The target was a ribbon-helix-helix domain-containing protein from Alphaproteobacteria.

Target sequence: MTGTIVKRSIEIAGHRTSISLEDAFWAALKDIAAIEGKTLRALIAEIDSSRGGTNLSSAIRLRVLAHYRHP

Starting nanobody, numbered sequentially like the target: QVQLQQSGGGLVQAGGSLRLSCAASGRTFSSLAMGWFRQAPGKEREFVGGIGRFGGRTTYADSVRGRFTISRDDAKATVYLQMNSLKPEDTAVYYCATWVWSERGGDDDSELIWGQGTQVTVSS

A model of the two together, with the target as the first chain:
Amino acid sequence: MTGTIVKRSIEIAGHRTSISLEDAFWAALKDIAAIEGKTLRALIAEIDSSRGGTNLSSAIRLRVLAHYRHP
Amino acid sequence: QVQLQQSGGGLVQAGGSLRLSCAASGRTFSSLAMGWFRQAPGKEREFVGGIGRFGGRTTYADSVRGRFTISRDDAKATVYLQMNSLKPEDTAVYYCATWVWSERGGDDDSELIWGQGTQVTVSS
Repeated sequence: MTGTIVKRSIEIAGHRTSISLEDAFWAALKDIAAIEGKTLRALIAEIDSSRGGTNLSSAIRLRVLAHYRHP
Repeated sequence: QVQLQQSGGGLVQAGGSLRLSCAASGRTFSSLAMGWFRQAPGKEREFVGGIGRFGGRTTYADSVRGRFTISRDDAKATVYLQMNSLKPEDTAVYYCATWVWSERGGDDDSELIWGQGTQVTVSS
């Protein structure tokens, strides 16, 4: 597991967008999706729709942080 | 490529217990988050619970909370669903699943790899 940021493309609501995340955050996002019973795409779409002006990759990191800070 | 092989299941009386197993192959199991779903006749597939790879966090649907337990054994590359206090309403085909990355939009099934399904029948 590295701290290298990996750029990944995803299509959300008919629009391609780019997500730049370290593998650890990507893996954590998959864990959140499983725990919430959602596809990864559905979870990212929810984060995207609620992020306001925040960069999507940053919004994802914040969502991951919030998840693990709440017991 | 990830492949999921399910085992367990069968017929059990109400109040009984069963343990389902889901063995993964084709990738390092420790890199997988796993979920359990079920589909009763005439109903849509519903989420039962999931287990993440980090810290072993689990989540359960309200209808099974307190009765079902998900665990994983990374050495055996297997996730388990322990079902206790079974009710006739738990009768369904149970599926394990794991999440895979897809760059294309689509329905939720295109982002999951599914096990073959295991019938669980709970008699009253």

All structures and effects reported here were computed predictions rather than measurements.

## Variant 1: position 50

The binder bearing arginine in place of Gly50 was predicted to bind far worse than the starting template. This CDR2 glycine had only grazed target Ala34, and the variant could not be placed confidently, suggesting too little room for a long side chain.

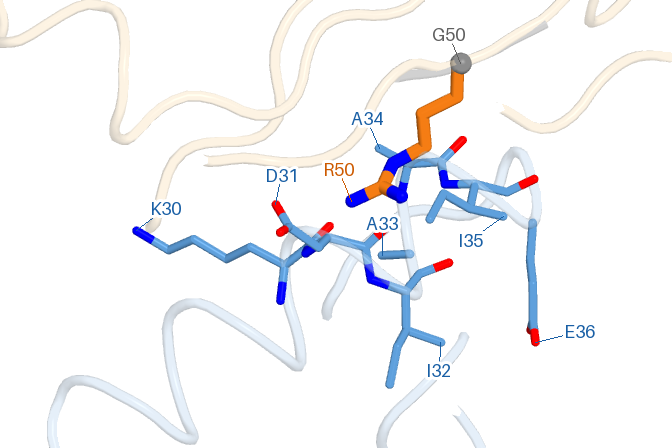
Arginine in place of Gly50, overlaid on the template pose near target Ala34 (old side chain gray, new orange, target blue). In every panel, a dashed line is a polar contact in that particular model; the text goes by what most predictions agree on, which may be fewer bonds.

## Variant 2: positions 99 and 103

According to the model, arginine in place of Trp99 with tyrosine in place of Glu103, both in CDR3, likely diminished binding. Trp99 had rested against target Ala33, Ala34, Lys38 and Thr39 and hydrogen-bonded to the Lys38 backbone, whereas Glu103 merely brushed target Arg16. No reliable pose emerged; losing the aromatic ring was a plausible but unisolated cause.

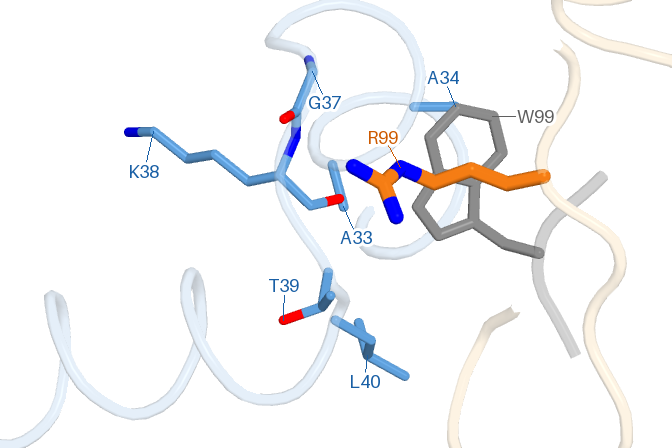
Arginine in place of Trp99, with target Ala33, Ala34, Lys38 and Thr39.

## Variant 3: positions 52 and 59

With tryptophan in place of Gly52 and alanine in place of Thr59, predicted binding deteriorated sharply. In CDR2, Gly52 had lain close to target Asp31 and Ile35, and Thr59 had leaned on Ile35. The variant's pose was uncertain, and either crowding or lost packing could have been responsible.

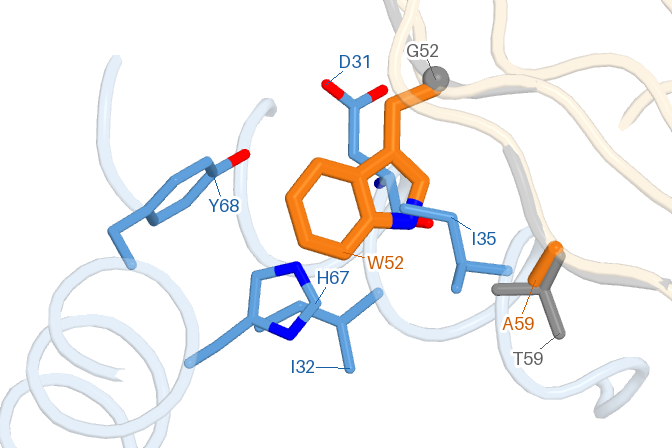
Tryptophan in place of Gly52 and alanine in place of Thr59, overlaid on the template pose near target Asp31 and Ile35.

## Variant 4: position 50

The effect of methionine in place of Gly50 was a large reduction in predicted binding. The slight contact with target Ala34 again gave way to an unresolved pose. Since methionine is flexible and uncharged, size seemed a likelier obstacle than charge.

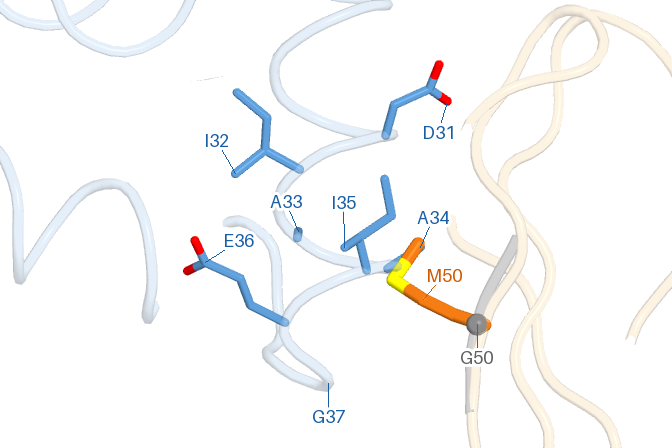
Methionine in place of Gly50, overlaid on the template pose near target Ala34 and Ile35.

## Variant 5: positions 101 and 111

With isoleucine in place of Trp101 and arginine in place of Glu111, binding was expected to decrease. In CDR3, Trp101 had covered target Ser9, Ile10, Trp26 and Leu40, while Glu111 hydrogen-bonded to the backbone of target Leu40 and Arg41. No dependable pose remained. Less hydrophobic coverage or a positive charge beside Arg41 might each have contributed.

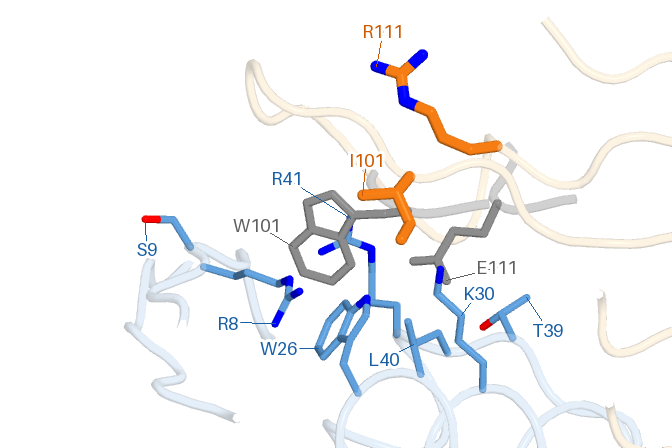
Isoleucine in place of Trp101 and arginine in place of Glu111, overlaid on the template pose near target Trp26, Leu40 and Arg41.

## Variant 6: position 57

Glycine in place of Arg57 was classed as roughly neutral for predicted affinity and was not retained. The CDR2 arginine had contacted target Ile35 and Tyr68 and hydrogen-bonded to the His70 backbone; glycine only skimmed Ile35. Elsewhere, binder Ala33 gained packing on target Lys30, while binder Phe54 and Trp99 lost some. The arginine's contacts were apparently dispensable.

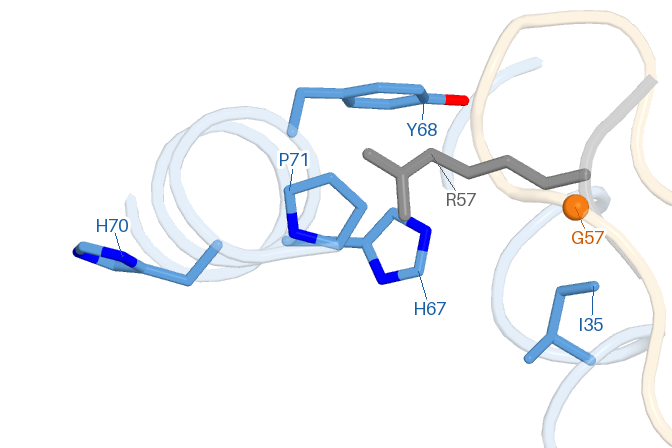
Glycine in place of Arg57, with target Ile35, Tyr68 and His70.

## Variant 7: positions 53 and 57

The binder bearing tyrosine in place of Arg53 and glycine in place of Arg57 was predicted to bind better, and became the template. Because Gly57 alone had been neutral, the gain pointed to Tyr53, at least in this pairing. The contacts did not explain it: this CDR2 position kept its backbone hydrogen bond to target Asp31 but lost the arginine's packing there.

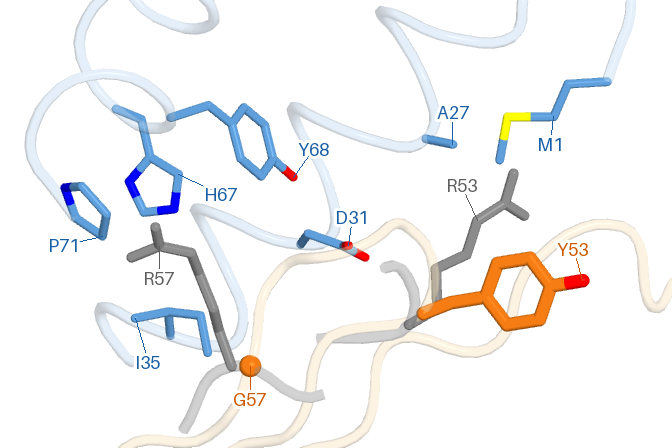
Tyrosine in place of Arg53 and glycine in place of Arg57, with target Asp31, Ile35 and Tyr68.

## Variant 8: positions 55 and 103

The model indicated that isoleucine in place of Gly55 with arginine in place of Glu103 likely enhanced binding, and both were carried forward. Where the CDR2 glycine had hardly reached the target, isoleucine nestled against its Ala28, Asp31, Ile32, His67 and Tyr68, adding a backbone hydrogen bond to Asp31. Arg103 gave up the glutamate's contact with target Ser9, and binder Glu111 lost a salt bridge to target Arg41. Filling a largely nonpolar patch was the likelier benefit, although neither change was tested alone.

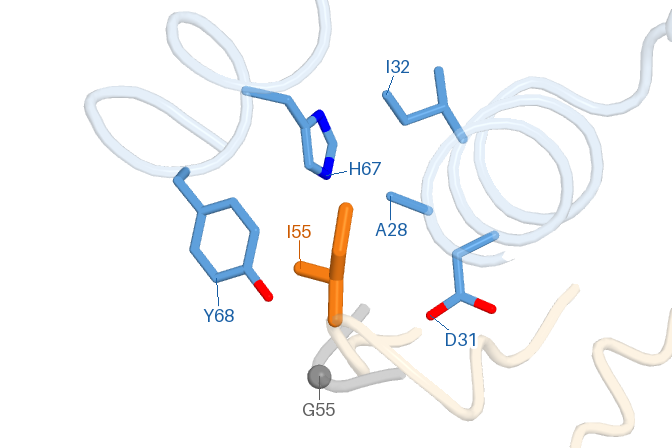
Isoleucine in place of Gly55, with target Ala28, Asp31, Ile32, His67 and Tyr68.

## Variant 9: positions 50 and 109

With leucine in place of Gly50 and glutamine in place of Asp109, predicted binding fell steeply, leaving no credible pose. Leucine added bulk beside target Ala34, as earlier changes there had, while glutamine removed the charge behind a CDR3 salt bridge to target Arg41. Their costs could not be separated.

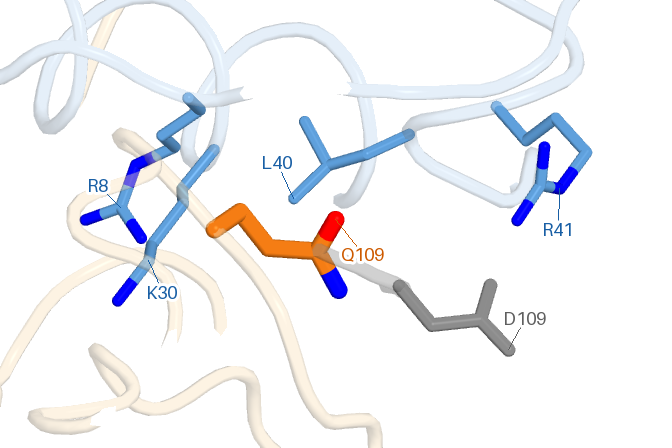
Glutamine in place of Asp109, overlaid on the template pose near target Arg41.

## Variant 10: positions 50 and 108

Aspartate in place of Gly50 with glutamate in place of Asp108 greatly reduced predicted binding. Asp108, in CDR3, had lain against target Arg8, and glutamate preserved its charge. The pose was again indeterminate, consistent with crowding beside target Ala34, though the longer acid may also have mattered.

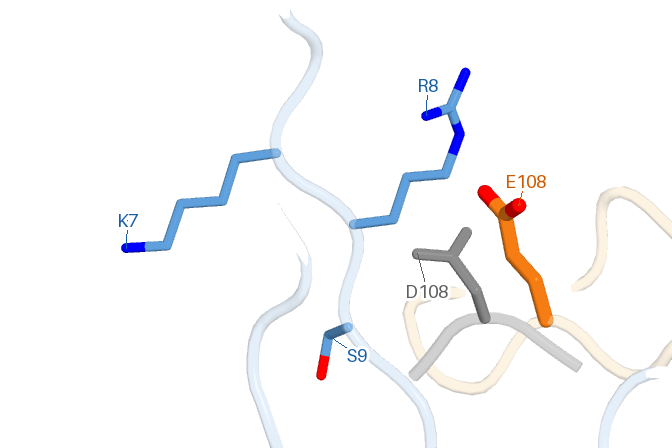
Glutamate in place of Asp108, with target Lys7, Arg8 and Ser9.

## Variant 11: positions 52 and 58

Given aspartate in place of Gly52 and serine in place of Thr58, binding was expected to drop substantially. The model settled on no pose. As Thr58 had made no steady contact, suspicion fell on adding bulk and negative charge beside target Asp31 and Ile35.

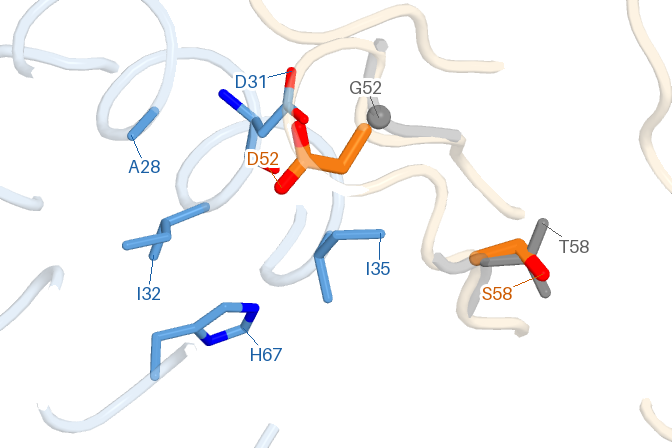
Aspartate in place of Gly52 and serine in place of Thr58, overlaid on the template pose near target Asp31 and Ile35.

## Variant 12: positions 33 and 56

Serine in place of Ala33 with arginine in place of Gly56 was classed as strongly reducing predicted affinity. In CDR1, serine exchanged the alanine's packing on target Lys30 for a hydrogen bond to target Asp31. In CDR2, Arg56 lost the glycine's backbone bond to Asp31 and found no lasting partner. Glycine may have permitted a loop shape that arginine disfavored, but its role was not isolated.

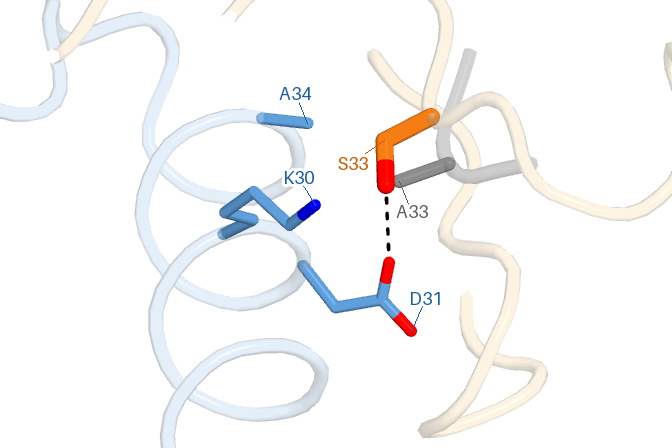
Serine in place of binder Ala33, with target Lys30, Asp31 and Ala34.

## Variant 13: position 59

The binder bearing asparagine in place of Thr59 was predicted to bind better, and replaced the template. Asparagine preserved the threonine's packing on target Ile35 and added a hydrogen bond to that residue's backbone. Its longer amide side chain probably reached a helix-end carbonyl that threonine could not.

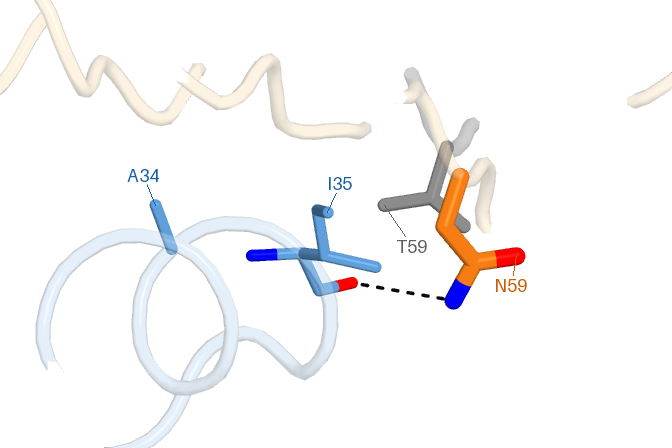
Asparagine in place of Thr59, with target Ala34 and Ile35.

## Variant 14: position 53

In the model, tryptophan in place of Tyr53 had little effect on binding, so tyrosine stayed. The backbone hydrogen bond to target Asp31 persisted, although binder Ile55 lost contact with target Ala28 and His67. The larger ring seemed to offer nothing further.

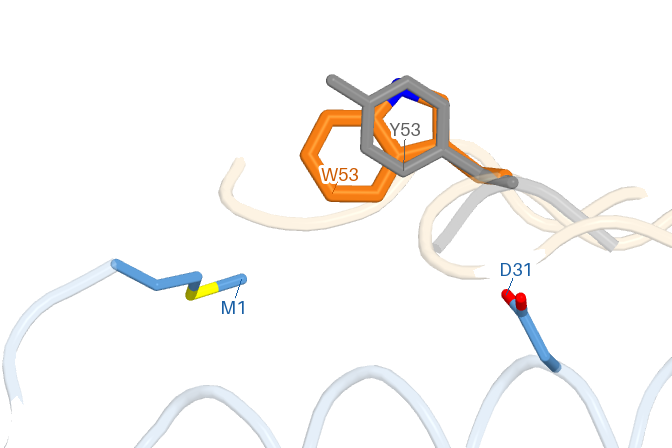
Tryptophan in place of Tyr53, with target Met1 and Asp31.

## Variant 15: position 52

With asparagine in place of Gly52, predicted binding deteriorated greatly. Asparagine pressed against target Asp31 and Ile35, which glycine had scarcely touched. However, binder Phe54 lost contact with target Ala24, and binder Ile55 lost both its packing on Ala28 and its backbone bond to Asp31. As was plausible for tryptophan and aspartate, a side chain here appeared to displace CDR2.

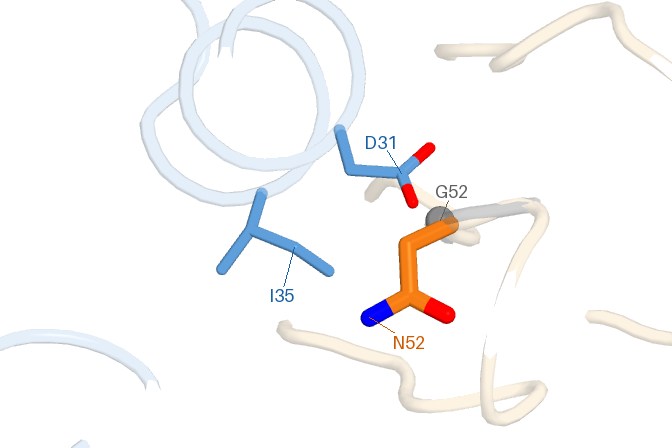
Asparagine in place of Gly52, with target Asp31 and Ile35.

## Variant 16: position 102

Glutamate in place of Ser102 left predicted binding essentially as it was, and was not adopted. Neither residue engaged the target steadily from this CDR3 position. Binder Asp107 lost its salt bridge to target Arg16, with no evident net cost.

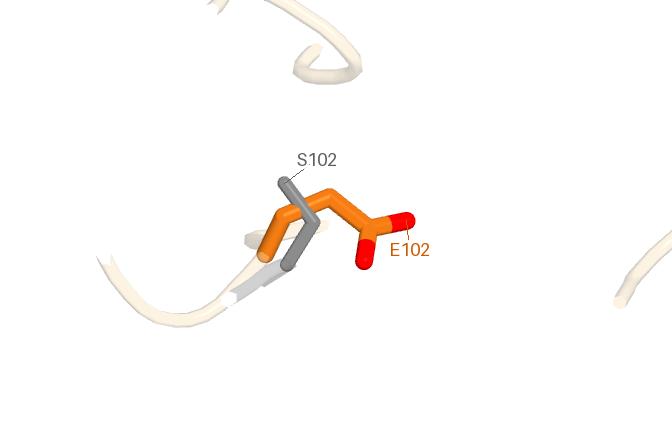
Glutamate in place of Ser102, with no target residue close enough to be drawn.

## Variant 17: positions 53 and 99

With arginine in place of both Tyr53 and Trp99, binding was expected to decrease severely, and no pose was convincing. Tyr53 had bonded to target Asp31 through its backbone, while Trp99 lay against target Lys30, Ala33, Ala34 and Leu40. Since the starting design had accommodated Arg53, a positive charge on this largely nonpolar patch was probably the greater problem.

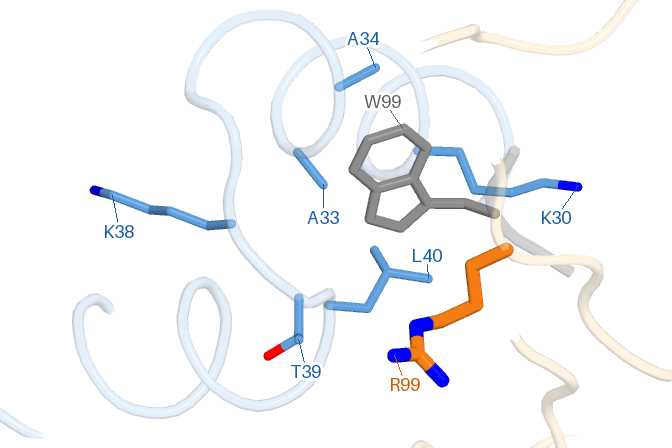
Arginine in place of Trp99, overlaid on the template pose near target Lys30, Ala33, Ala34 and Leu40.

## Variant 18: positions 54 and 107

Arginine in place of Phe54 with tryptophan in place of Asp107 was classed as reducing predicted affinity. Phenylalanine had spanned target Ala24, Ala27 and Ala28; arginine kept Ala27 and the backbone bond to Asp31, while binder Gly56 lost its own bond there. Trp107 traded a salt bridge to target Arg16 for packing on Ile10, Glu11 and Arg16. Poorer coverage of the alanines may have outweighed these new contacts, though the changes were not separated.

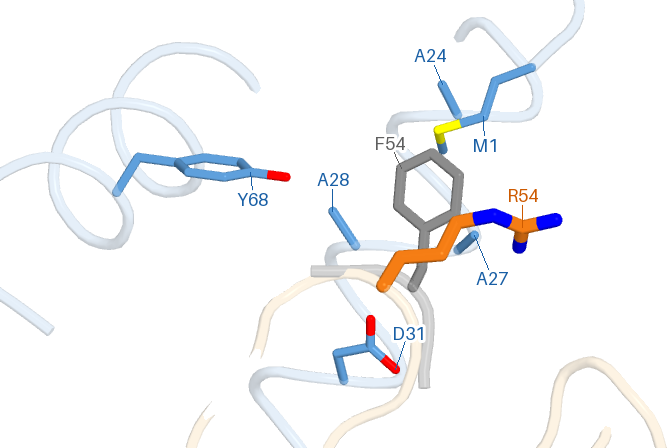
Arginine in place of Phe54, with target Ala24, Ala27, Ala28 and Asp31.

## The final design and the target's preferences

Variant 13, carrying Tyr53, Ile55, Gly57, Asn59 and Arg103, was the best design. It was predicted to bind far better than the start, with moderate confidence in its interface.

Final sequence: QVQLQQSGGGLVQAGGSLRLSCAASGRTFSSLAMGWFRQAPGKEREFVGGIGYFIGGTNYADSVRGRFTISRDDAKATVYLQMNSLKPEDTAVYYCATWVWSRRGGDDDSELIWGQGTQVTVSS

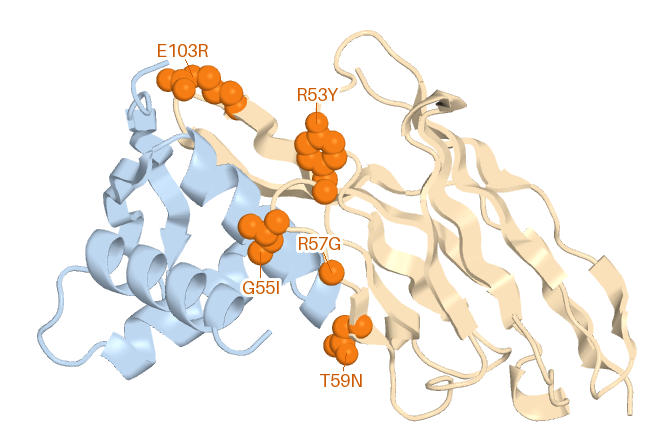
The final complex, with the target pale blue, the binder pale orange and side chains differing from the start as orange spheres.

The predictions favored a CDR2 fitted closely to the target helix, with the backbone of binder residues 53 to 56 hydrogen-bonding to target Asp31. The preferred side chains were an aromatic at 53, phenylalanine at 54 over the target's alanines, isoleucine at 55 reaching target His67 and Tyr68, and asparagine at 59 for the target Ile35 backbone. Framework Phe47 rested on target Glu36 and Gly37.

In CDR3, the favored designs kept Trp99 against target Ala33, Ala34 and Leu40, and Trp101 against target Ile10, Trp26 and Leu40. Aspartates at 107, 108 and 109 met target Arg16, Arg8 and Arg41, respectively, although none of these five binder residues was changed alone.

Positions 57 and 102 tolerated the changes tried. The predictions argued most clearly against any side chain at Gly50 or Gly52 and, more tentatively, against replacing Gly56 or exchanging the aromatic rings at 54, 99 and 101 for charged or smaller groups.